Mutating an antibody against the SCA7 domain of Ataxin-7-like protein 2

The target is the SCA7 domain of human Ataxin-7-like protein 2: RKMARKECDLNRQCGVINPETKKICTRLLTCKIHSVHQRREVQGRAKDFDVLVAELKANSRKGESPKE

The starting binder is an antibody Fv: VH: QVQLVESGGGVVRPGRSLRLSCAASGFTFRYYWMNWVRQAPGKGLEWVAYITGGSGSIYYRDSVKGRFTISRDDSKNTLYLQMNSLRTEDTAVYYCARVSIIYVSGNIYASVMDVWGLGTTVTVSS VL: DIVMTQSPLSLSVTPGEPASISCRSSQSLLVFNDYYSLDWYLQKPGHSPQLLIYLASNRASGVPDRFSGSGSGTEYTLKISRVEAEDVGVYYCMQDLHISLTFGQGTKLEIK

Predicted complex (target, then binder):
């Protein structure tokens, strides 16, 4: 088995699916590749997209990311 | 309760038009991709058209391309199929189906038709 | 288009006995390294279709564990370990590897 691959986190990542390539976008919620409209329609987020973006931006303003 | 209800079927002559509607309730419609699937009398299932989110991608089976138009109105929770230049071979029960994304792991998923309506019957005959 | 071929097209089974339905695709359905984009649907008499199996081997929510799917490449099987009266209907395999979604012809399961 190879090293674990980074998995998409739909609460922190773009998550837009390309139906032709089957790929899920793993950029941040603030992805510059996919439109806001596309990102708002992603299934499987725990909260509405706009709420999650606001939480992401609030964490960035604190200056210290939480340690995992 | 999650529900899909089709309407707009009927009996028409070849060359005419019909508009099918599919009213969705019990879930947040804009999150779900939607399919139209049809079934001719005594026959199997046949995919017709597929639409992702409201401004997303649209796909048709070859035999209906240029004649049928799938669309959705997320403010009305409604999926549509405009069927023009109808032919006898378009005779079928038309189902709308909700497409859910099932995540097996972060990068691995299935897109599945997990909720179907009861269908609306279209008969094209002279 | 990917052609999906089911066999048998009709199956008559004694209650409590196993059943097996085969589905063959005209090309490999491999997706996501070790996953296969093959789903199974059941249409009971008088009803619309319902999902049974996705990605060849995963049971959908609420589907009894007597249903199992297997296969790889171009050959897939749906098994029912012990057929019950409620299992009657037409079973369809479907591929969604390519957007032009295609179904098998269907396999009608009846009780003897």
């Amino acid at each position: 088995r190879k090293m674990a691959r980074k998995e998409c986190d739909l609460n922190r990542q773009c998550g837009v699916i390309n139906p032709e390539t089957k790929k899920i976008c793993t950029r941040l919620l603030t992805c510059k590749i996919h439109s806001v409209h596309q990102r708002r329609e992603v299934q499987g987020r725990a909260k509405d997209f706009d709420v999650l973006v606001a939480e992401l931006k609030a964490n960035s303003r604190k200056g210290e990311s939480p340690k995992e | 309760q999650v529900q899909l209800v089709e309407s707009g079927g009927g009996v028409v002559r070849p060359g005419r038009s019909l508009r099918l509607s599919c009213a969705a309730s019990g879930f947040t419609f804009r999150y779900y991709w939607m399919n139209w699937v049809r079934q001719a009398p005594g026959k199997g299932l046949e995919w017709v058209a597929y639409i992702t989110g409201g401004s997303g991608s649209i796909y048709y089976r070859d035999s209906v391309k240029g004649r049928f138009t799938i669309s959705r109105d997320d403010s009305k929770n409604t999926l549509y199929l405009q069927m023009n230049s109808l032919r006898t071979e378009d005779t079928a029960v038309y189902y709308c189906a909700r497409v859910s994304i099932i995540y097996v792991s972060g990068n691995i998923y299935a897109s599945v038709m997990d909720v179907w309506g009861l269908g609306t019957t279209v008969t094209v005959s002279s | 288009d990917i052609v999906m071929t089911q066999s048998p097209l009709s199956l008559s089974v004694t209650p409590g006995e196993p059943a097996s339905i085969s589905c063959r695709s005209s090309q490999s359905l491999l997706v996501f390294n070790d996953y296969y984009s093959l789903d199974w649907y059941l249409q009971k008499p008088g009803h619309s279709p319902q999902l049974l199996i996705y990605l060849a081997s995963n049971r959908a929510s609420g589907v009894p564990d007597r249903f199992s799917g297997s296969g790889s490449g171009t050959e897939y099987t749906l098994k029912i370990s012990r057929v019950e009266a409620e299992d009657v209907g037409v079973y369809y395999c479907m591929q969604d590897l390519h957007i032009s979604l295609t179904f098998g012809q269907g396999t009608k399961l009846e009780i003897k």

Numbering runs sequentially along each chain rather than by an antibody scheme. All structures and binding effects here are computed, and none is measured.

The site centers on nonpolar target residues L10, I17, P19 and I24, covered mainly by heavy-chain W33, Y59, I101, Y103 and Y109. To one side, target R40, E41, Q43 and D48 form hydrogen bonds with the heavy-chain loops. To the other, target K22 meets the light chain. Each variant is made from, and compared with, the best design so far, called the working design.

Heavy-chain S105P+N107G with light-chain V31L+D96N ranks worse than the start. In CDR-H3, the proline rests against target E7, while the glycine replaces asparagine's hydrogen bonds to the backbone of target K6 and C8 with a backbone bond to target I24. The light-chain positions keep their contacts. Heavy-chain R30 and Y59 lose hydrogen bonds, which may contribute.

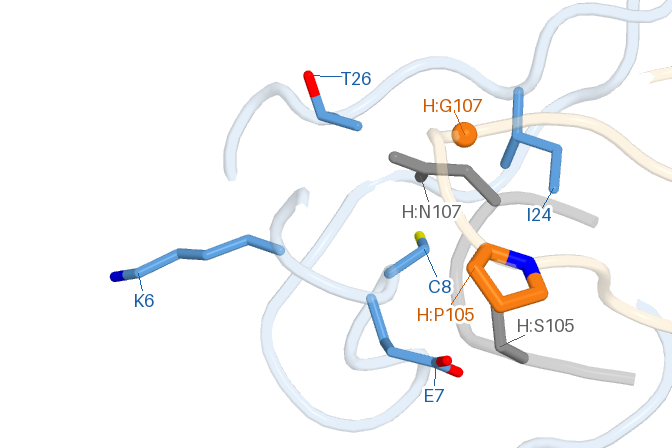
Heavy-chain N107G+S105P near target K6, E7, C8 and I24, with old side chains gray, new ones orange and target residues blue. Throughout, dashed lines are the polar contacts of just the one model drawn; some don't hold up in repeat predictions, and the text doesn't count them.

Heavy-chain G54A+S105P+Y109A ranks better and becomes the working design. In CDR-H3, A109 still touches target I17 and I24, and bonds to the backbone of target K22 through its own backbone, suggesting that the ring is dispensable. In CDR-H2, A54 keeps its bond to target E41. The proline only grazes target E7, and heavy-chain R30 trades target R40 for a salt bridge with D48. No single mutation can take the credit.

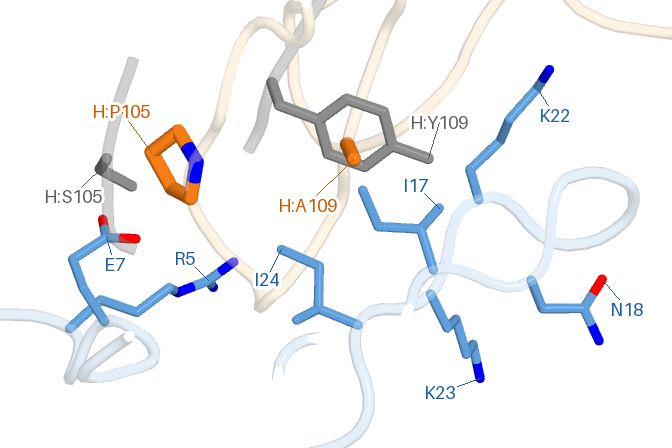
Heavy-chain Y109A+S105P near target E7, I17, K22 and I24.

Heavy-chain Y31H+A54R+V104Y with light-chain N33E is predicted to be neutral and is not kept. The histidine, in CDR-H1, loses tyrosine's hydrogen bond to target D48. The new tyrosine bonds to target K2 and the glutamate pairs with target R5, but heavy-chain I108 leaves target K22 and K23. Gains and losses may cancel.

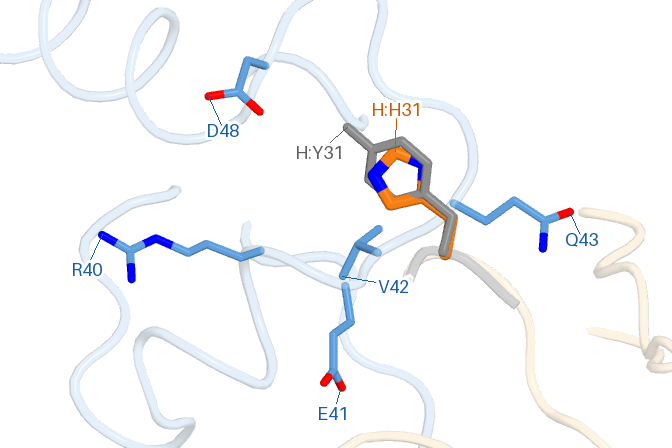
Heavy-chain Y31H near target E41, Q43 and D48.

The calculation disfavors heavy-chain Y31K with light-chain F32I+S100P. Lysine keeps the backbone bond to target Q43 but gives up the packing against it and the bond to target D48. Neither light-chain position has a lasting contact, though proline could alter the shape of CDR-L3, so the cause stays uncertain.

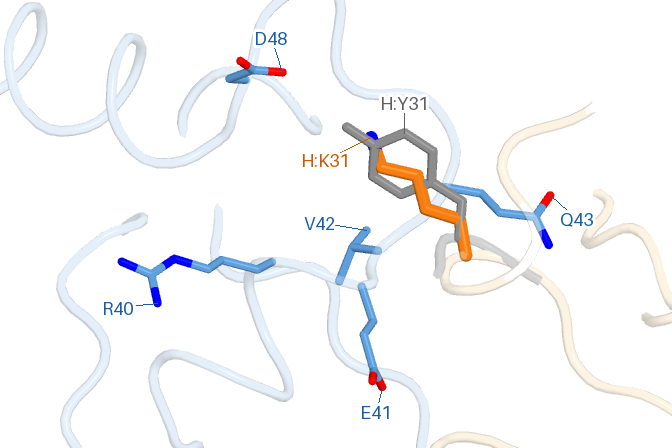
Heavy-chain Y31K near target E41, Q43 and D48.

Heavy-chain S57F+A109K with light-chain F32E+D96Q ranks far worse. The complex cannot be modelled reliably, so the new contacts are unknown. One plausible cause is a long, charged lysine where alanine sits against nonpolar target I17 and I24, but any of the other mutations could contribute.

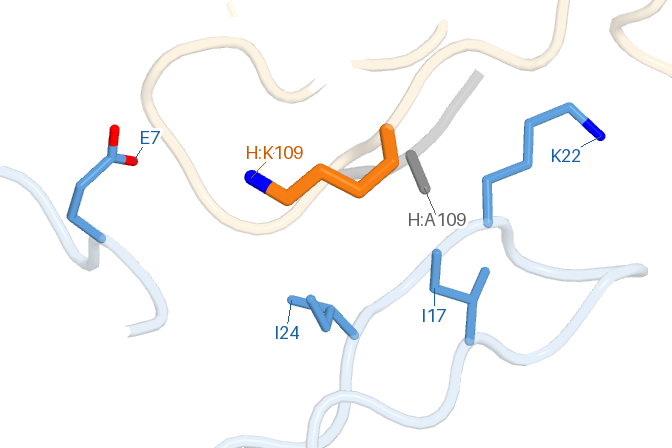
Heavy-chain A109K with target I17, K22 and I24.

Heavy-chain Y31K+S100R+I108R with light-chain D96N leaves the ranking about level. The lysine retains only the backbone bond to target Q43, and heavy-chain R108 brings a positive charge close to target K23. New contacts from heavy-chain V99 and Y103 to target Q43 may compensate.

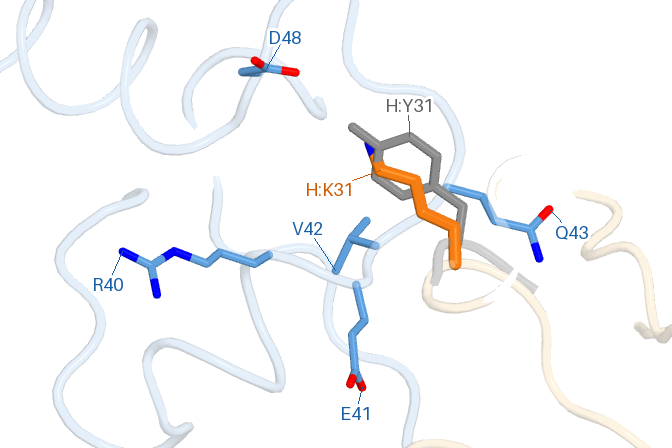
Heavy-chain Y31K beside target R40 to Q43 and D48.

Heavy-chain Y31I+Y50L+N107Q with light-chain N33S is predicted to be harmless, without a gain. Isoleucine covers target E41 and Q43 as tyrosine does, so that packing needs no aromatic ring. Glutamine loses the bond to target C8 but keeps the backbone pairing with target I24, and the serine bonds to target R5.

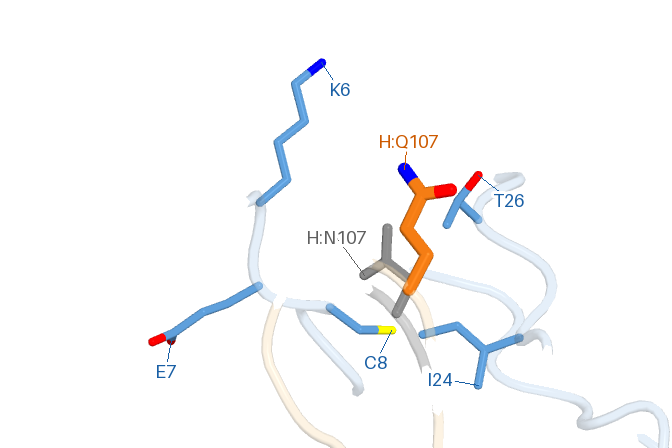
Heavy-chain N107Q near target C8, I24 and T26.

Heavy-chain N107G with light-chain N33E+D96N+H98K ranks about the same. Glycine gives up target C8 and T26, keeps the bond to target I24 and adds one to target E7, both through its backbone. The light-chain mutations add no contacts of their own. The asparagine side chain in CDR-H3 thus appears replaceable.

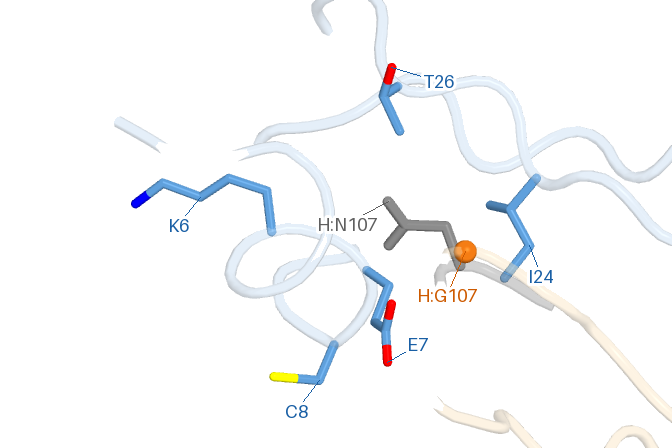
Heavy-chain N107G near target E7, C8, I24 and T26.

Heavy-chain V104L+N107S is favored by the calculation, and both mutations join the working design. The leucine has no lasting contact, and the serine keeps only the backbone bond to target I24. Nearby, however, heavy-chain Y103 gains packing against target I17 and Q43, and heavy-chain G106 pairs with the backbone of target K6. The benefit may come from how CDR-H3 settles as a whole.

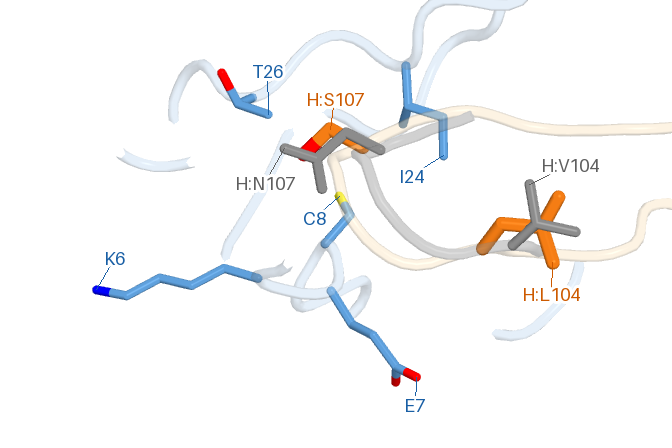
Heavy-chain N107S+V104L near target K6, E7, C8 and I24.

Heavy-chain G53S with light-chain N33E+H98E makes little predicted difference. In CDR-H2, serine lies against target E41 and bonds to its backbone, while light-chain E33 forms a salt bridge with target R5. Heavy-chain R30 switches from target D48 to E41. Lost packing on target P19 and Q43 may offset these additions.

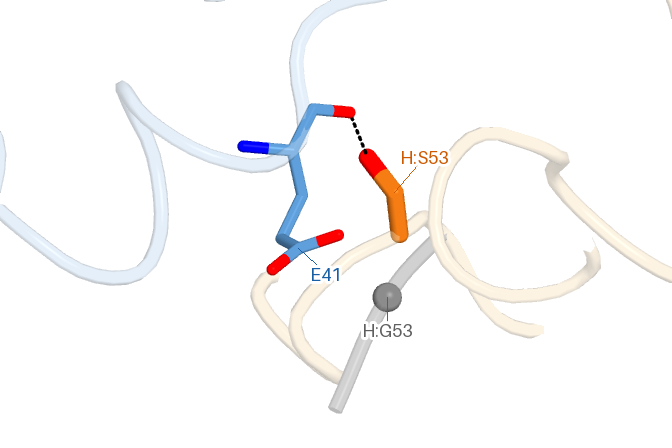
Heavy-chain G53S beside target E41.

Light-chain N33E+H98E alone also ranks level with the working design. In CDR-L1, E33 again pairs with target R5, but neighboring D34 loses its own salt bridge to that arginine, and light-chain E98 finds no partner. A new salt bridge may be worth little when it merely replaces another.

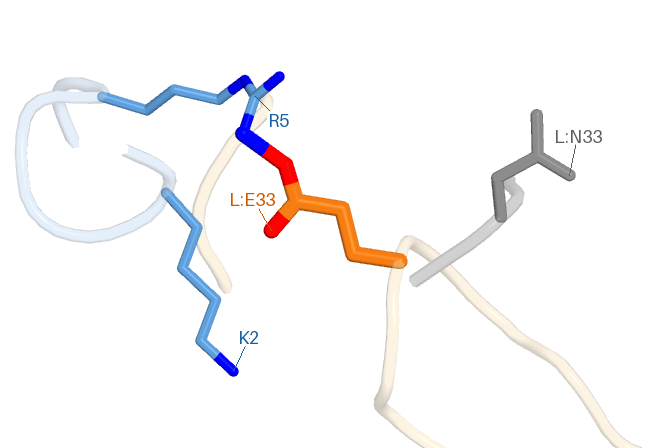
Light-chain N33E near target K2 and R5.

Heavy-chain Y31K+G53S with light-chain F32I comes out neutral in the calculation. Lysine forms a salt bridge with target E41 and bonds to the backbone of target R40, and serine again bonds to target E41. In exchange, tyrosine's packing is lost, as is phenylalanine's on target T21 and K23. Polar gains seem to balance packing losses.

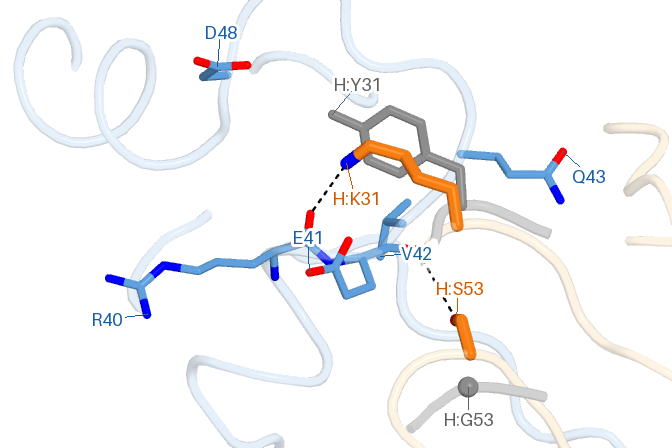
Heavy-chain Y31K+G53S near target R40, E41 and Q43.

Heavy-chain Y31K+S100R+P105R+I108F is predicted to be harmful. Heavy-chain R105 lies along target R5, K6 and E7 with its charge close to that of R5, and the lysine loses tyrosine's packing on target Q43. The phenylalanine does reach target K22. Adding so much positive charge against an already basic target may be the cost.

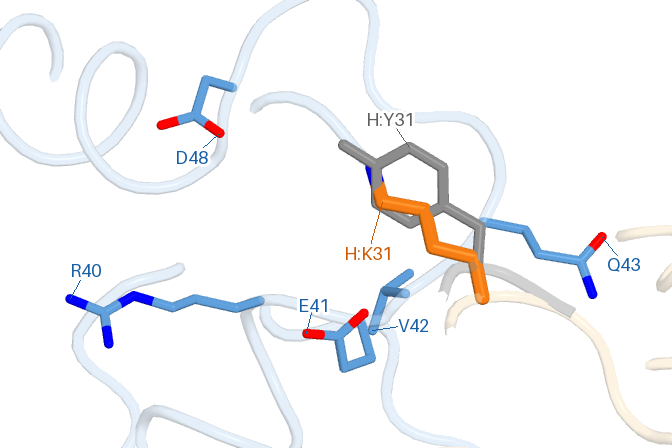
Heavy-chain Y31K with target E41, Q43 and D48.

Heavy-chain Y31K+S100R with light-chain F32V+D96N ranks about the same. Lysine keeps the backbone bond to target Q43, arginine only brushes that residue, and valine loses phenylalanine's contacts with target T21 and K23. Since the heavy-chain pair is tolerated here, the previous setback probably involves heavy-chain P105R or I108F in combination with it.

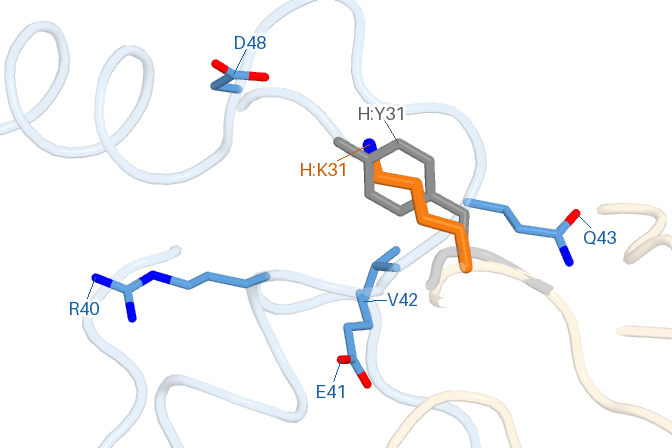
Heavy-chain Y31K beside target R40 to Q43.

Heavy-chain P105S+V112A ranks worse. Serine still touches target R5 but no longer E7, and heavy-chain R30 loses its salt bridge to target D48. Proline restricts the backbone and may help hold CDR-H3 in shape. Heavy-chain position 112 has no lasting target contact, but shrinking it could also disturb the loop.

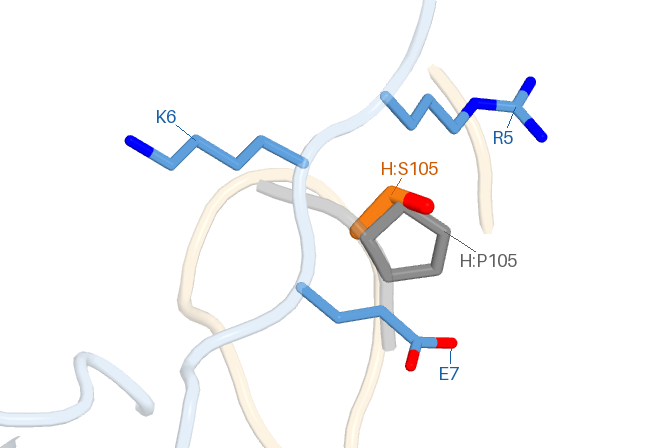
Heavy-chain P105S near target R5, K6 and E7.

Heavy-chain G53S+P105R+I108F is neither favored nor disfavored. The arginine touches target R5, this time without a close approach of the charges. Phenylalanine covers target K22 and K23, and serine bonds to the backbone of target E41. The proline is therefore replaceable in some combinations.

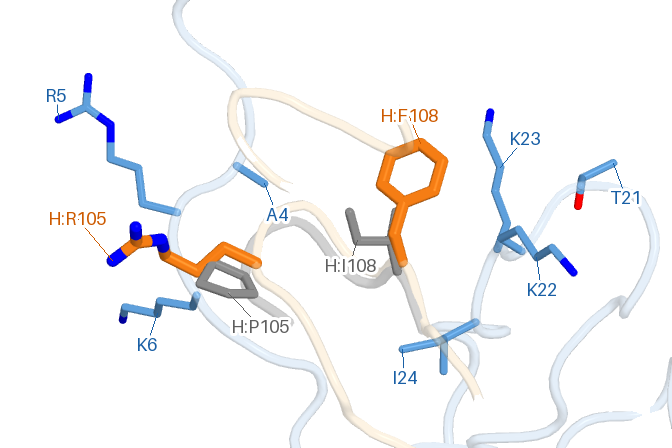
Heavy-chain P105R+I108F near target R5, K22 and K23.

Heavy-chain G53S+G56S with light-chain V31L+N33E ranks slightly better and becomes the working design. In CDR-H2, S53 bonds to the backbone of target E41 and S56 reaches target Q38. The longer leucine lies against target K22, while the glutamate has no steady partner. Heavy-chain G53S and light-chain N33E have already appeared together without a gain, which points tentatively to the other two mutations.

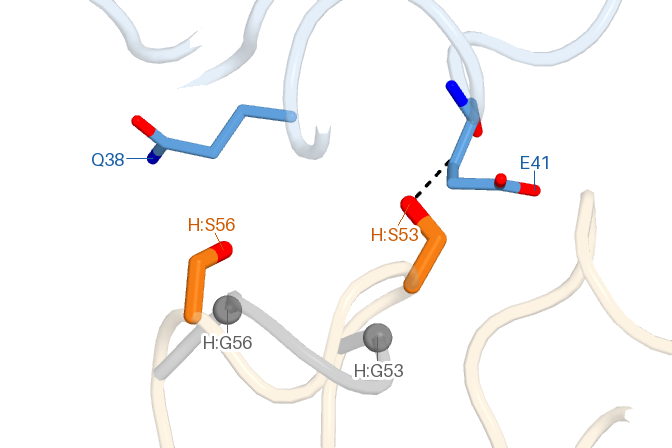
Heavy-chain G53S+G56S near target Q38 and E41.

Heavy-chain Y31Q+Y103S is slightly disfavored. Glutamine keeps the backbone bond to target Q43, but serine is too short to replace a ring that spans target L10, I17, I24 and Q43. The penalty is small for such a loss, perhaps because heavy-chain G106 and S107 gain backbone bonds to target K6.

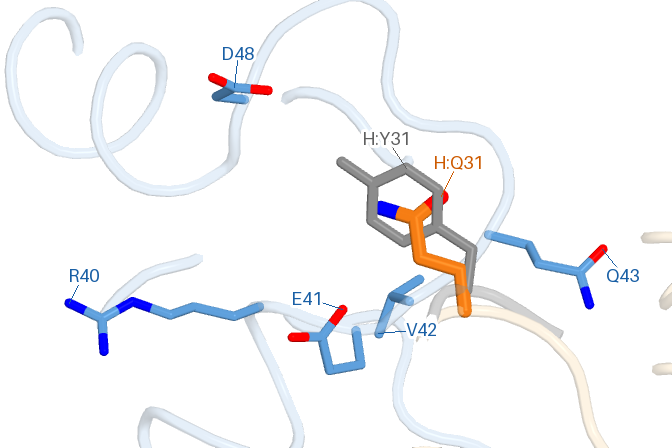
Heavy-chain Y31Q near target E41 and Q43.

Heavy-chain Y31K+S111E is predicted to be harmless but no help. The lysine forms a salt bridge with target E41, and the glutamate, in CDR-H3, forms one with target K22. Meanwhile heavy-chain Y59 loses its bond to target E20. Charged groups must shed water to pair, which may also limit the return.

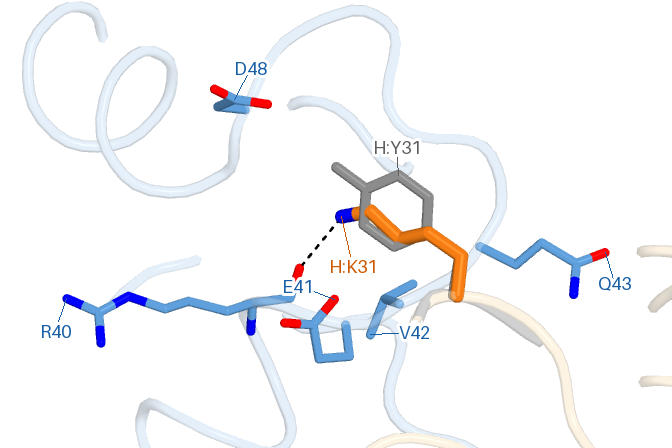
Heavy-chain Y31K near target R40, E41 and Q43.

The best design overall carries heavy-chain G53S+G54A+G56S+V104L+S105P+N107S+Y109A and light-chain V31L+N33E. It ranks far better than the start, and its interface is predicted with confidence.

Its sequence is: VH: QVQLVESGGGVVRPGRSLRLSCAASGFTFRYYWMNWVRQAPGKGLEWVAYITSASSSIYYRDSVKGRFTISRDDSKNTLYLQMNSLRTEDTAVYYCARVSIIYLPGSIAASVMDVWGLGTTVTVSS VL: DIVMTQSPLSLSVTPGEPASISCRSSQSLLLFEDYYSLDWYLQKPGHSPQLLIYLASNRASGVPDRFSGSGSGTEYTLKISRVEAEDVGVYYCMQDLHISLTFGQGTKLEIK

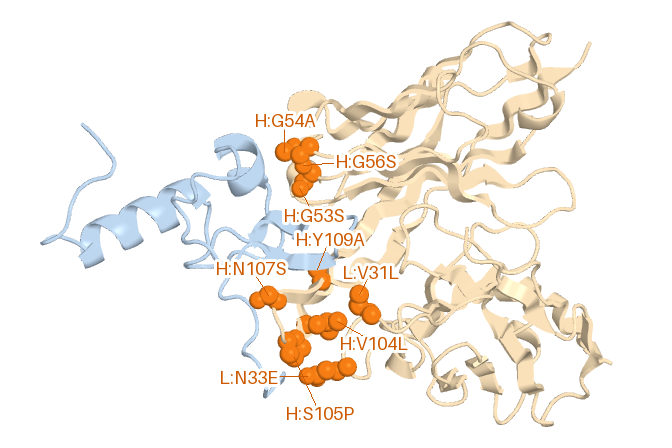
The final complex, with the target pale blue, the binder pale orange and side chains that differ from the start as orange spheres.

The predictions favor a binder that covers the target's nonpolar center with hydrophobic side chains: heavy-chain I101 and Y103 in the region of target L10, I17 and I24, and heavy-chain W33, Y50 and Y59 with light-chain I99 around target P19. They also favor a CDR-H3 that pairs backbone to backbone with target K22 and I24, using small residues at heavy-chain 107 and 109, with leucine at 104 and proline at 105. These mutations come in groups, so their individual shares remain inferences.

At the polar edge, the favored design holds target Q43 through hydrogen bonds from heavy-chain Y31, I101 and Y103, and meets target E41 with heavy-chain R30. Small side chains at heavy-chain 53, 54 and 56 fit against the helix bearing target Q38 and E41, while light-chain L31 and D96 flank target K22. Heavy-chain 31 tolerates several side chains, probably because its bond to target Q43 uses the backbone, though no variant replacing the tyrosine ranks better.

The predictions argue against combinations that put a long, charged residue at heavy-chain 109, strip the ring from heavy-chain 103, pair heavy-chain P105S with V112A, or pile up positive charge that reaches target R5. Variants that add salt bridges at the rim generally rank no better for them.